# Antibody Fv mutations against a Chloroflexota BON domain-containing protein

Target, a BON domain-containing protein from Chloroflexota (possibly one domain of it): MTMFEKEIKLLVMAALRDNPDTCTQPIRVQVRGRNIMLSGLVANENVILEAIISVESVSEFLNVYSRLMVREAEATPAYRNMTATAAV

Starting Fv, numbered sequentially along each chain: VH: EVKLVESGGGLVKPGGSLKLSCAASGFTVKSYQISWVRQTPEKRLEWVATITRSGLVKYSLDSVKGRFTFFRDNARNTLYLQMSSLRSEDTAMYFCSRGRKDGFLEYWGQGTLVTVSS VL: DVLMTQTPLSLPVGLGDQASISCRSSQSLVRRNGYNYLEWYLQKPGQSPKLLIYKASNRASGVPDRFSGSGSGTDFTLKISRVEAEDLGVYYCFQRYSSSGTFGGGTKLEIK

The predicted pose of the binder on its target:
Amino acid sequence: MTMFEKEIKLLVMAALRDNPDTCTQPIRVQVRGRNIMLSGLVANENVILEAIISVESVSEFLNVYSRLMVREAEATPAYRNMTATAAV
Amino acid sequence: EVKLVESGGGLVKPGGSLKLSCAASGFTVKSYQISWVRQTPEKRLEWVATITRSGLVKYSLDSVKGRFTFFRDNARNTLYLQMSSLRSEDTAMYFCSRGRKDGFLEYWGQGTLVTVSS
Amino acid sequence: DVLMTQTPLSLPVGLGDQASISCRSSQSLVRRNGYNYLEWYLQKPGQSPKLLIYKASNRASGVPDRFSGSGSGTDFTLKISRVEAEDLGVYYCFQRYSSSGTFGGGTKLEIK
């Protein structure tokens, strides 16, 4: 990875950390030239939109591609059991 | 010179549909995030939707989700807002706006008026 | 959901007077980078809105220096040091803390 690509990666990662909707999400950033690939399993579709918006705002010359996927929420098993057996 | 020109507004009955256009000149629509913003008769401004450079759209959750479709035609350098299931509260002047590189609503068209009335 | 409250709703002033318009948000608009994501717009009669101030205190290109923005977090102020006739219209604050921006209700600046 070139020095230019390392600088771009740092700026993109900073933009994602700055956004409260993306800063806690497991987003992987890959840089090749001016192409940015975002990947990972994230909480919801809004995170995907916010990540793309944030990275696009780093520079007009970046091409942003997404392979982000929405993580299926784990069902809350046995709500009644958790209430009956332990303080939560 | 950056210009945005909206058209396609008019009078429509509740439940009807309209397709608004935003013709851009002086820049390439694919290269910028573009928004629709509307102004109600009470002069309130409301964000409607933003299209990303990659073509994904974020809609206002409470007012328009599921009823409006924002899309663009890169070959014609034009953006469209397809509105369906229109309600009286959708009556407004509709503006398209281009952000600066950091996302501000810096350039605005003149607006196109949508009136939803029985 | 970020609520933006502007006061006053109407502000009559004399030409040459100072004007002060308040905007309050339901949550902090400052991000980790230290910037407040708050903008001010002026809509003159018969015109589209125009950007005046971005990031709470920065004047947009071509905006006279009699306009100044201040504030941080949840409380923001727009001041006009000497009102001119061309300053009349409706002023809106706008938050961009997220990509889902919201506007204040507007303040109409008018000659008394």

All structures and outcomes here are model predictions, and none comes from an experiment.

## Trial 1: heavy Q33V/S54Y and light S98D

Heavy Q33 hydrogen-bonds to target E56 and the backbone of I53, and the backbone of heavy S54 also bonds to E56. Light S98 only grazes target D21 and E50. The variant is predicted to stick far worse than the parent sequence, here the starting design.

No reliable pose emerges, so any explanation is an inference. Valine cannot make glutamine's side-chain hydrogen bonds, tyrosine may crowd the helix, and aspartate brings negative charge toward an acidic patch. Any of these could be responsible.

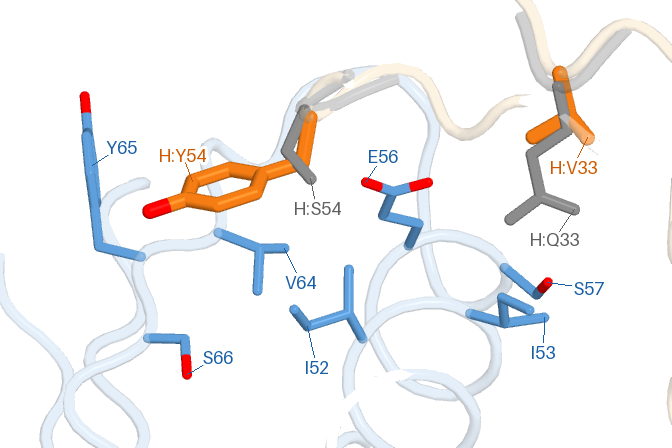
Heavy S54Y/Q33V laid onto the parent's pose near target I52, I53, E56 and S57, with old side chains gray, new ones orange and target residues blue. Throughout, dashed lines are the polar contacts of just the one model drawn; the text counts only contacts that most of the models share.

## Trial 2: heavy S31N and light S98R

Heavy S31, in CDR-H1, has no steady target contact, while light S98, in CDR-L3, sits at the edge of target D21 and E50. The change is predicted to help binding, and both mutations enter the parent sequence.

Light R98 packs against target P20 and D21 and forms a salt bridge with D21. Light Y37 also gains a hydrogen bond to target D18. Heavy N31 still makes no lasting contact, so the long, positive arginine reaching an acidic loop is the likelier cause, although it is not tested alone.

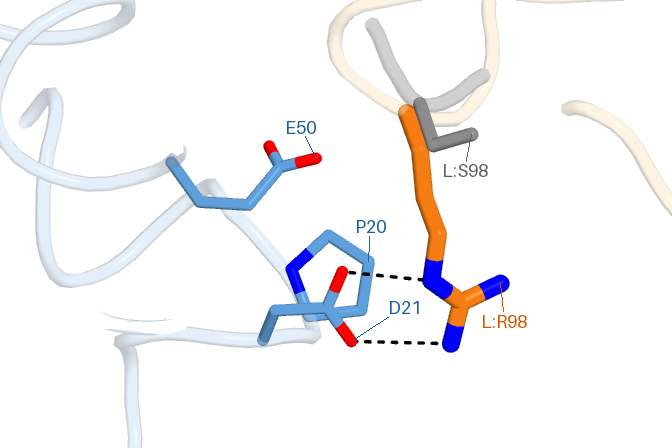
Light S98R with target P20, D21 and E50.

## Trial 3: heavy N31S/K101L and light R31D

Heavy N31 is not engaged, and heavy K101 bonds to target S57 through its backbone. Light R31 packs on target D18 and P20, with a salt bridge to D18. The predicted verdict is strongly destabilizing for binding, so the parent sequence stays.

Heavy S31 brushes target E60, and heavy L101 keeps the backbone bond while adding packing on S59 and E60. Light D31, however, puts a negative charge beside target D18, and light N33 and Y37 lose hydrogen bonds to that residue. Replacing attraction with repulsion probably outweighs the new packing.

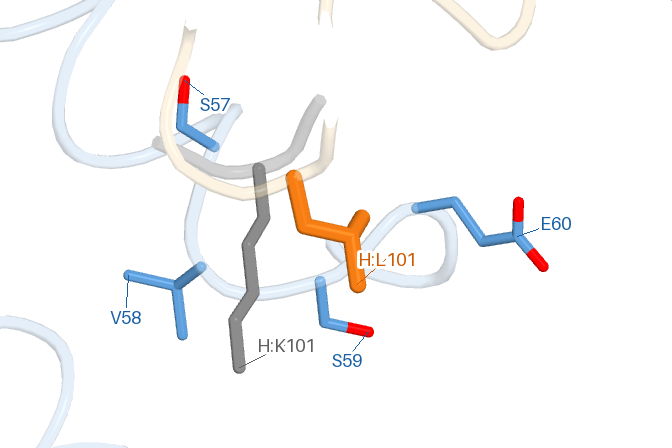
Heavy K101L with target S57, S59 and E60, the old binder laid onto the new pose.

## Trial 4: light R31K/R96G

Light R31 holds target D18 and P20, whereas light R96 has no steady contact. With these mutations, predicted binding is reduced, and neither is kept.

Light K31 packs on D18 but loses the salt bridge and the P20 contact. The hydrogen bonds to D18 from light Y37 and the light N33 backbone disappear, as does light R98's packing on D21. G96 makes no contact, but glycine could loosen CDR-L3, which carries R98. This trial cannot separate the two mutations.

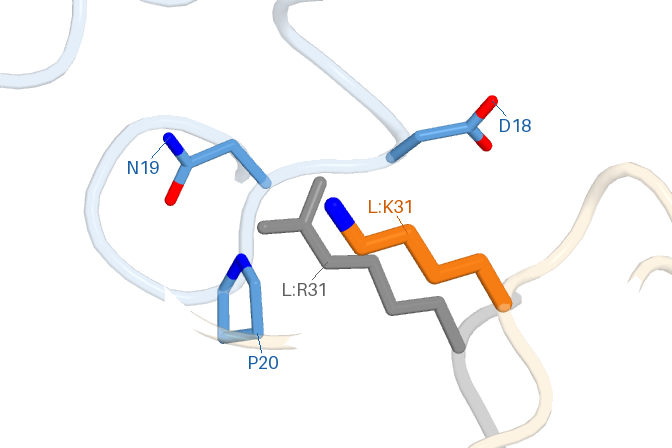
Light R31K with target D18, N19 and P20.

## Trial 5: heavy F104K and light R31K

Heavy F104, in CDR-H3, has no steady target contact, and light R31 again starts with its salt bridge to target D18. The predicted binding call is essentially no change, and the parent sequence is retained.

Heavy K104 makes no lasting contact either. Light K31 packs on D18 and hydrogen-bonds to its backbone, while the same light N33 and Y37 bonds are lost. Lysine therefore looks tolerable here, which shifts suspicion for trial 4 toward R96G.

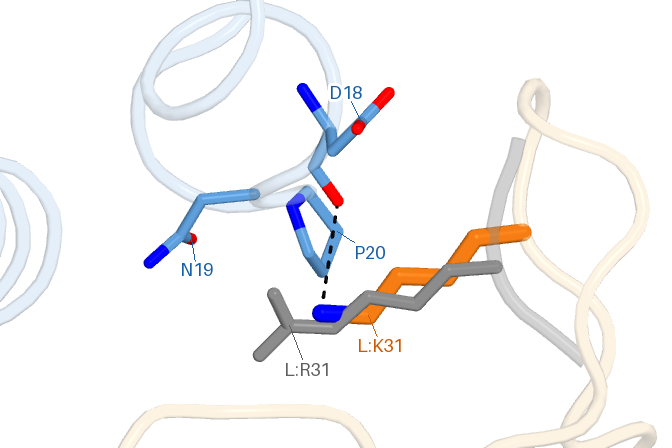
Light R31K beside target D18, N19 and P20.

## Trial 6: heavy K58R and light R31Y

Heavy K58 lies along the target helix, hydrogen-bonding to N46, packing on L49 and I53, and forming a salt bridge with E50. Light R31 pairs with target D18. This binder is predicted to stick far worse than the parent sequence and is dropped.

Heavy R58 keeps everything except the N46 bond. Light Y31 packs on target D18, N19 and P20 but has no charge, and the light N33 backbone and Y37 bonds to D18 go, along with light R98's packing on D21. Losing the positive charge beside D18 is a plausible cause, though K58R may contribute.

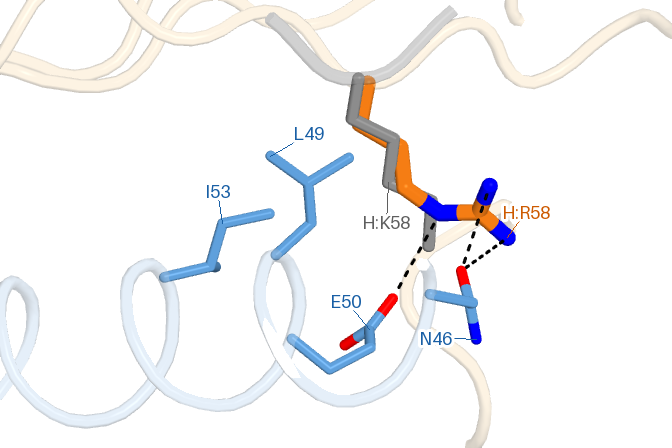
Heavy K58R with target N46, L49, E50 and I53.

## Trial 7: heavy T52Y and light S99N

Heavy T52 packs on target I52 and I53. Light S99 also packs on I53, and hydrogen-bonds to E50 through both backbone and side chain. The change is predicted to hurt binding badly, so it is not carried forward.

The model cannot place this variant with confidence. Both original residues are small and sit against the helix, so larger replacements, especially tyrosine, may simply not fit.

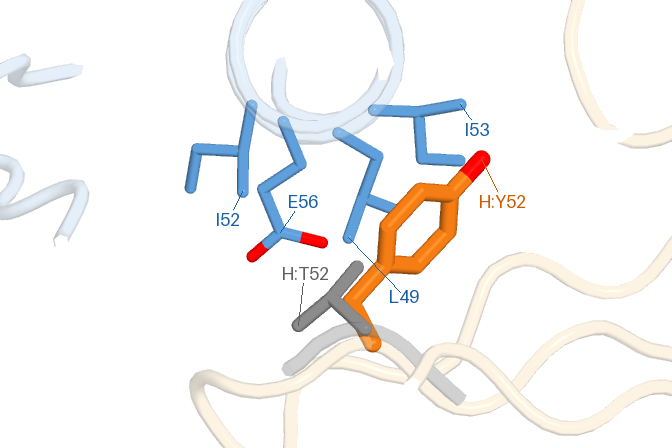
Heavy T52Y laid onto the parent's pose near target L49, I52, I53 and E56.

## Trial 8: heavy Y32F/L56I

Heavy Y32 lightly touches target E60, and heavy L56 packs on target L49. The modelled verdict is roughly neutral for binding, leaving the parent sequence as it is.

F32 now packs on E60, while I56 only skims L49 and I52. Heavy T52 loses its I53 contact, heavy S54 its backbone bond to E56, and light R31 its packing on D18. These conservative swaps may offset each other, or the affected contacts may matter little.

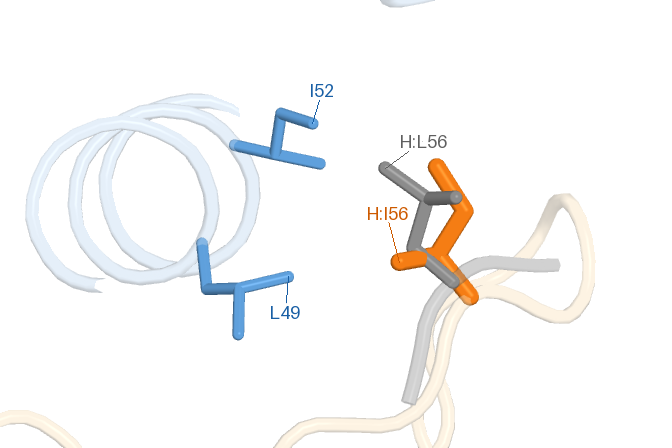
Heavy L56I with target L49 and I52.

## Trial 9: heavy R53K/K101I

Heavy R53 hydrogen-bonds to the backbones of target E56, S59 and L62, bonds to E56 through its own backbone, and packs on E56 and E60. Heavy K101 has its backbone bond to S57. Following these mutations, predicted binding is about unaltered, and neither is adopted.

K53 keeps the packing on E56 and its own backbone bond, and it reaches the backbones of E60 and L62. Lysine can probably stand in because it also offers a long, positive donor to the carbonyls at the helix end. I101 keeps the S57 bond, which needs no particular side chain, and packs on E60.

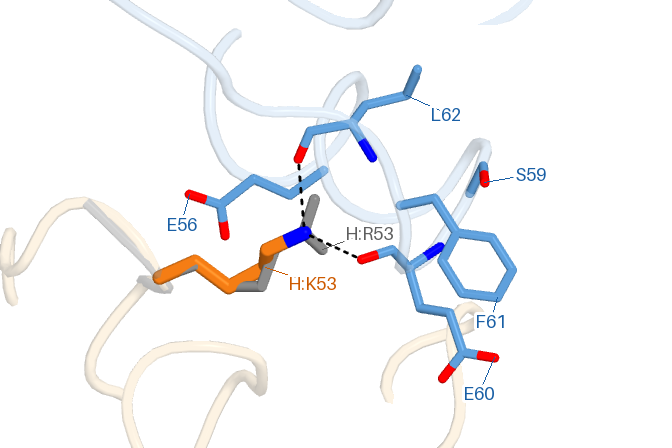
Heavy R53K with target E56, S59, E60 and L62.

## Trial 10: heavy T52I/R53G and light Y97H

Heavy T52 rests on target I52 and I53, heavy R53 bonds to the backbone around the helix end, and light Y97 packs on target P20. The predicted binding call is a large loss, and the parent sequence stands.

There is no dependable pose to inspect. Glycine removes all of R53's side-chain interactions, making it an obvious suspect. The bulkier I52 in the heavy chain, or a smaller, more polar ring against P20, could also cost something.

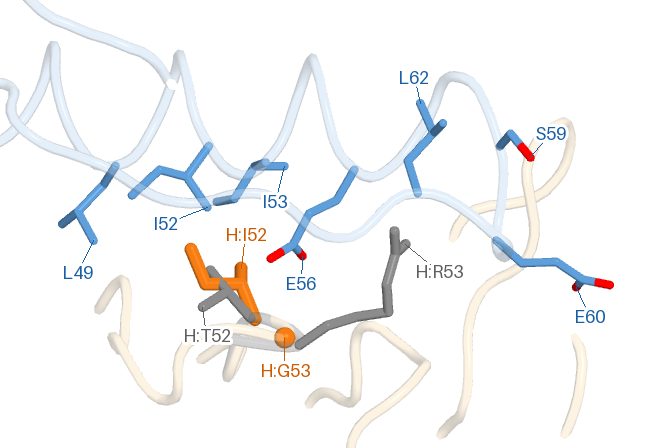
Heavy R53G/T52I laid onto the parent's pose near target I52, I53, E56, S59 and L62.

## Trial 11: heavy K58Y and light Y97K

Heavy K58 contacts target N46, L49, E50 and I53, and light Y97 lies against target P20. The variant is expected to stick far worse than the parent sequence and is discarded.

Its pose is too uncertain to give contacts. Tyrosine cannot form the E50 salt bridge, and lysine lacks the flat ring that suits packing on proline. Either loss might be enough.

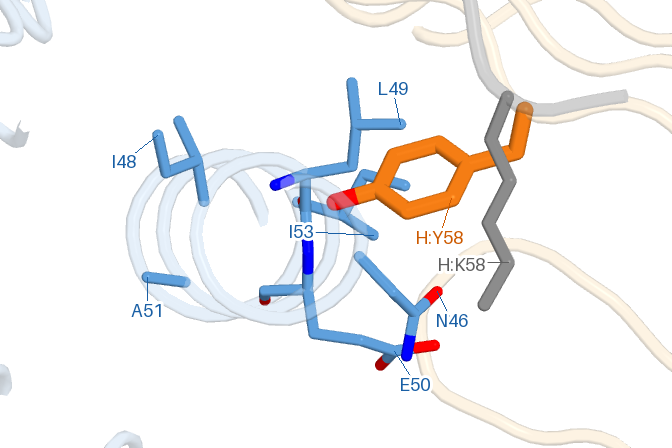
Heavy K58Y laid onto the parent's pose near target N46, L49, E50 and I53.

## Trial 12: heavy V57P/R100N and light R31K

Heavy V57 just brushes target L49, heavy R100 has no steady contact, and light R31 engages target D18 and P20. The change is predicted to help binding, and all three mutations join the parent sequence.

P57 still only brushes L49, and N100 remains unengaged, but heavy K58 gains packing on E50. Light K31 packs on D18 and bonds to its backbone, while light N33 and Y37 lose contacts there. Since R31K brings no predicted gain in trials 4 and 5, the heavy mutations are the likelier source. Proline might stiffen CDR-H2 beside K58, but the contacts do not settle this.

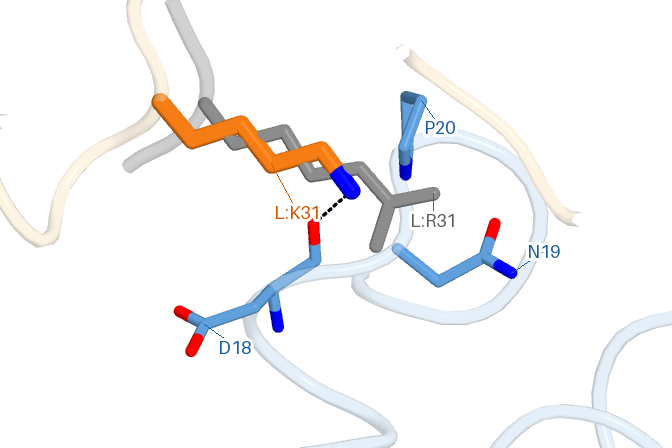
Light R31K near target D18, N19 and P20.

## Trial 13: heavy T52L and light R98Q

Heavy T52 packs on target I52 and I53, and light R98 packs on P20 and D21, with its salt bridge to D21. The computed verdict is strongly destabilizing for binding, so both mutations are set aside.

Heavy L52 keeps both contacts, but light Q98 has no steady hold on the target. Light S99 also loses its backbone bond to E50 and its packing on I53. This supports a role for the charge at light 98, although leucine's extra bulk could also shift the fit.

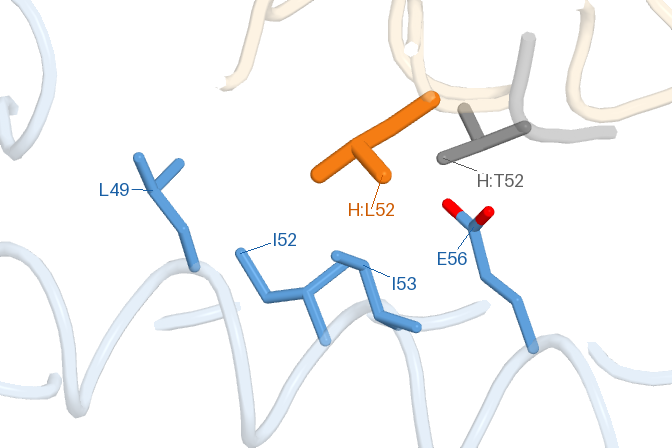
Heavy T52L with target L49, I52, I53 and E56.

## Trial 14: heavy V29F/F104K

Neither heavy V29, in CDR-H1, nor heavy F104 has a steady target contact. Following these mutations, predicted binding is enhanced, and both are carried forward.

The new side chains make no steady contact either. However, heavy N31 and Y32 now pack on target E60, and N31 bonds to its backbone, while heavy T52 loses its packing on I53. Phenylalanine may reseat CDR-H1 from within. F104K is part of a neutral pair in trial 5, which points toward V29F without isolating it.

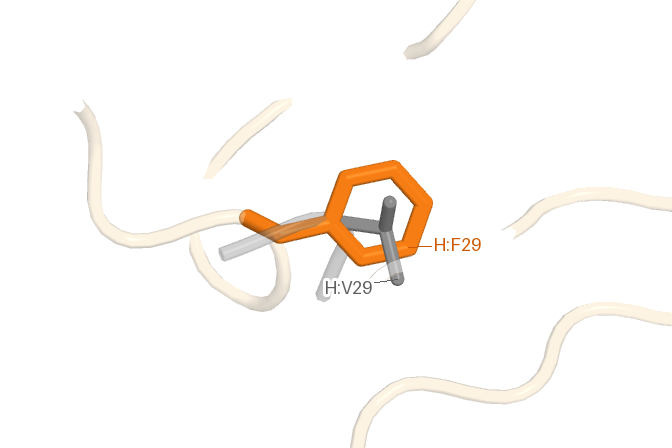
Heavy V29F, with no target residue close enough to be drawn.

## Trial 15: heavy R53Q/K101I

Heavy R53 still bonds to the backbones of target E56, S59 and L62, while heavy K101 now only grazes S57. The predicted binding call is a large loss, and the parent sequence is unchanged.

No trustworthy pose is found. K101I is tolerated alongside R53K in trial 9, albeit in an earlier parent, so R53Q is the stronger suspect. Glutamine can donate hydrogen bonds, but it probably lacks the reach and charge this site prefers.

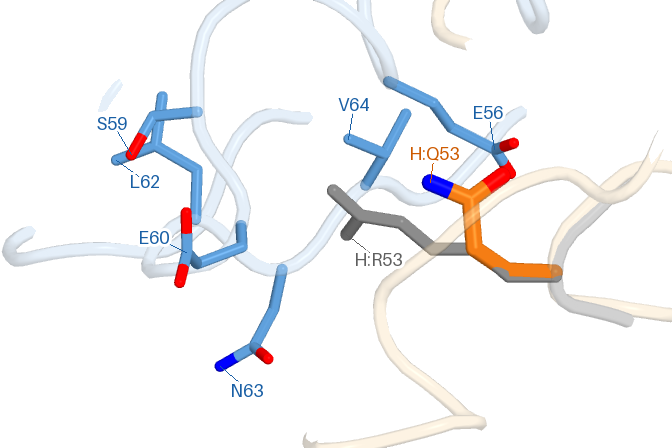
Heavy R53Q laid onto the parent's pose near target E56, S59, E60 and L62.

## The resulting design and what the target wants

The best design is the trial 14 variant, carrying heavy V29F/S31N/V57P/R100N/F104K and light R31K/S98R. It is predicted to bind far better than the start, with a confidently modelled interface.

Final sequence: VH: EVKLVESGGGLVKPGGSLKLSCAASGFTFKNYQISWVRQTPEKRLEWVATITRSGLPKYSLDSVKGRFTFFRDNARNTLYLQMSSLRSEDTAMYFCSRGNKDGKLEYWGQGTLVTVSS VL: DVLMTQTPLSLPVGLGDQASISCRSSQSLVKRNGYNYLEWYLQKPGQSPKLLIYKASNRASGVPDRFSGSGSGTDFTLKISRVEAEDLGVYYCFQRYRSSGTFGGGTKLEIK

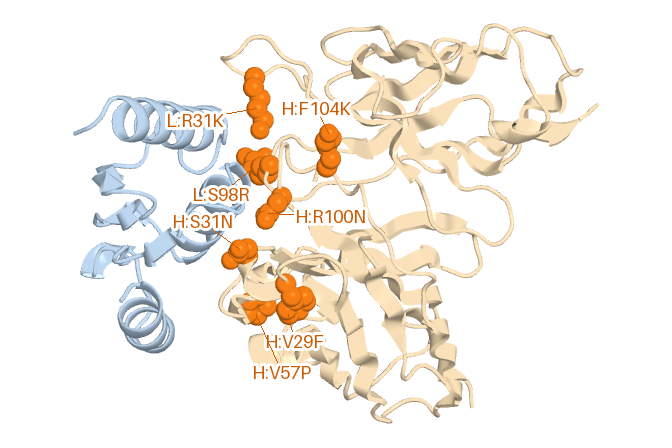
The whole final complex, with the target pale blue, the binder pale orange and side chains that differ from the start as orange spheres.

The predictions favor positive side chains at specific sites on this acidic surface: arginine at light 98 for target D21, lysine or arginine at light 31 for D18, and lysine at heavy 58 for E50. Heavy 53 suits arginine or lysine, bonding to the target backbone around E56 to L62.

Along the helix, they favor keeping the hydrogen bonds of heavy Q33 and light S99, a compact threonine at heavy 52, and an aliphatic residue at heavy 56 against target L49. Light Y97 covers target P20, and heavy N31 and Y32 meet E60. Mutations with little direct contact, such as heavy V29F and V57P, may help by shaping the loops.

The predictions argue against acidic residues at light 31 or 98, removing the positive charges above, and enlarging heavy 52. Because every trial combines mutations, these single-position preferences remain inferences.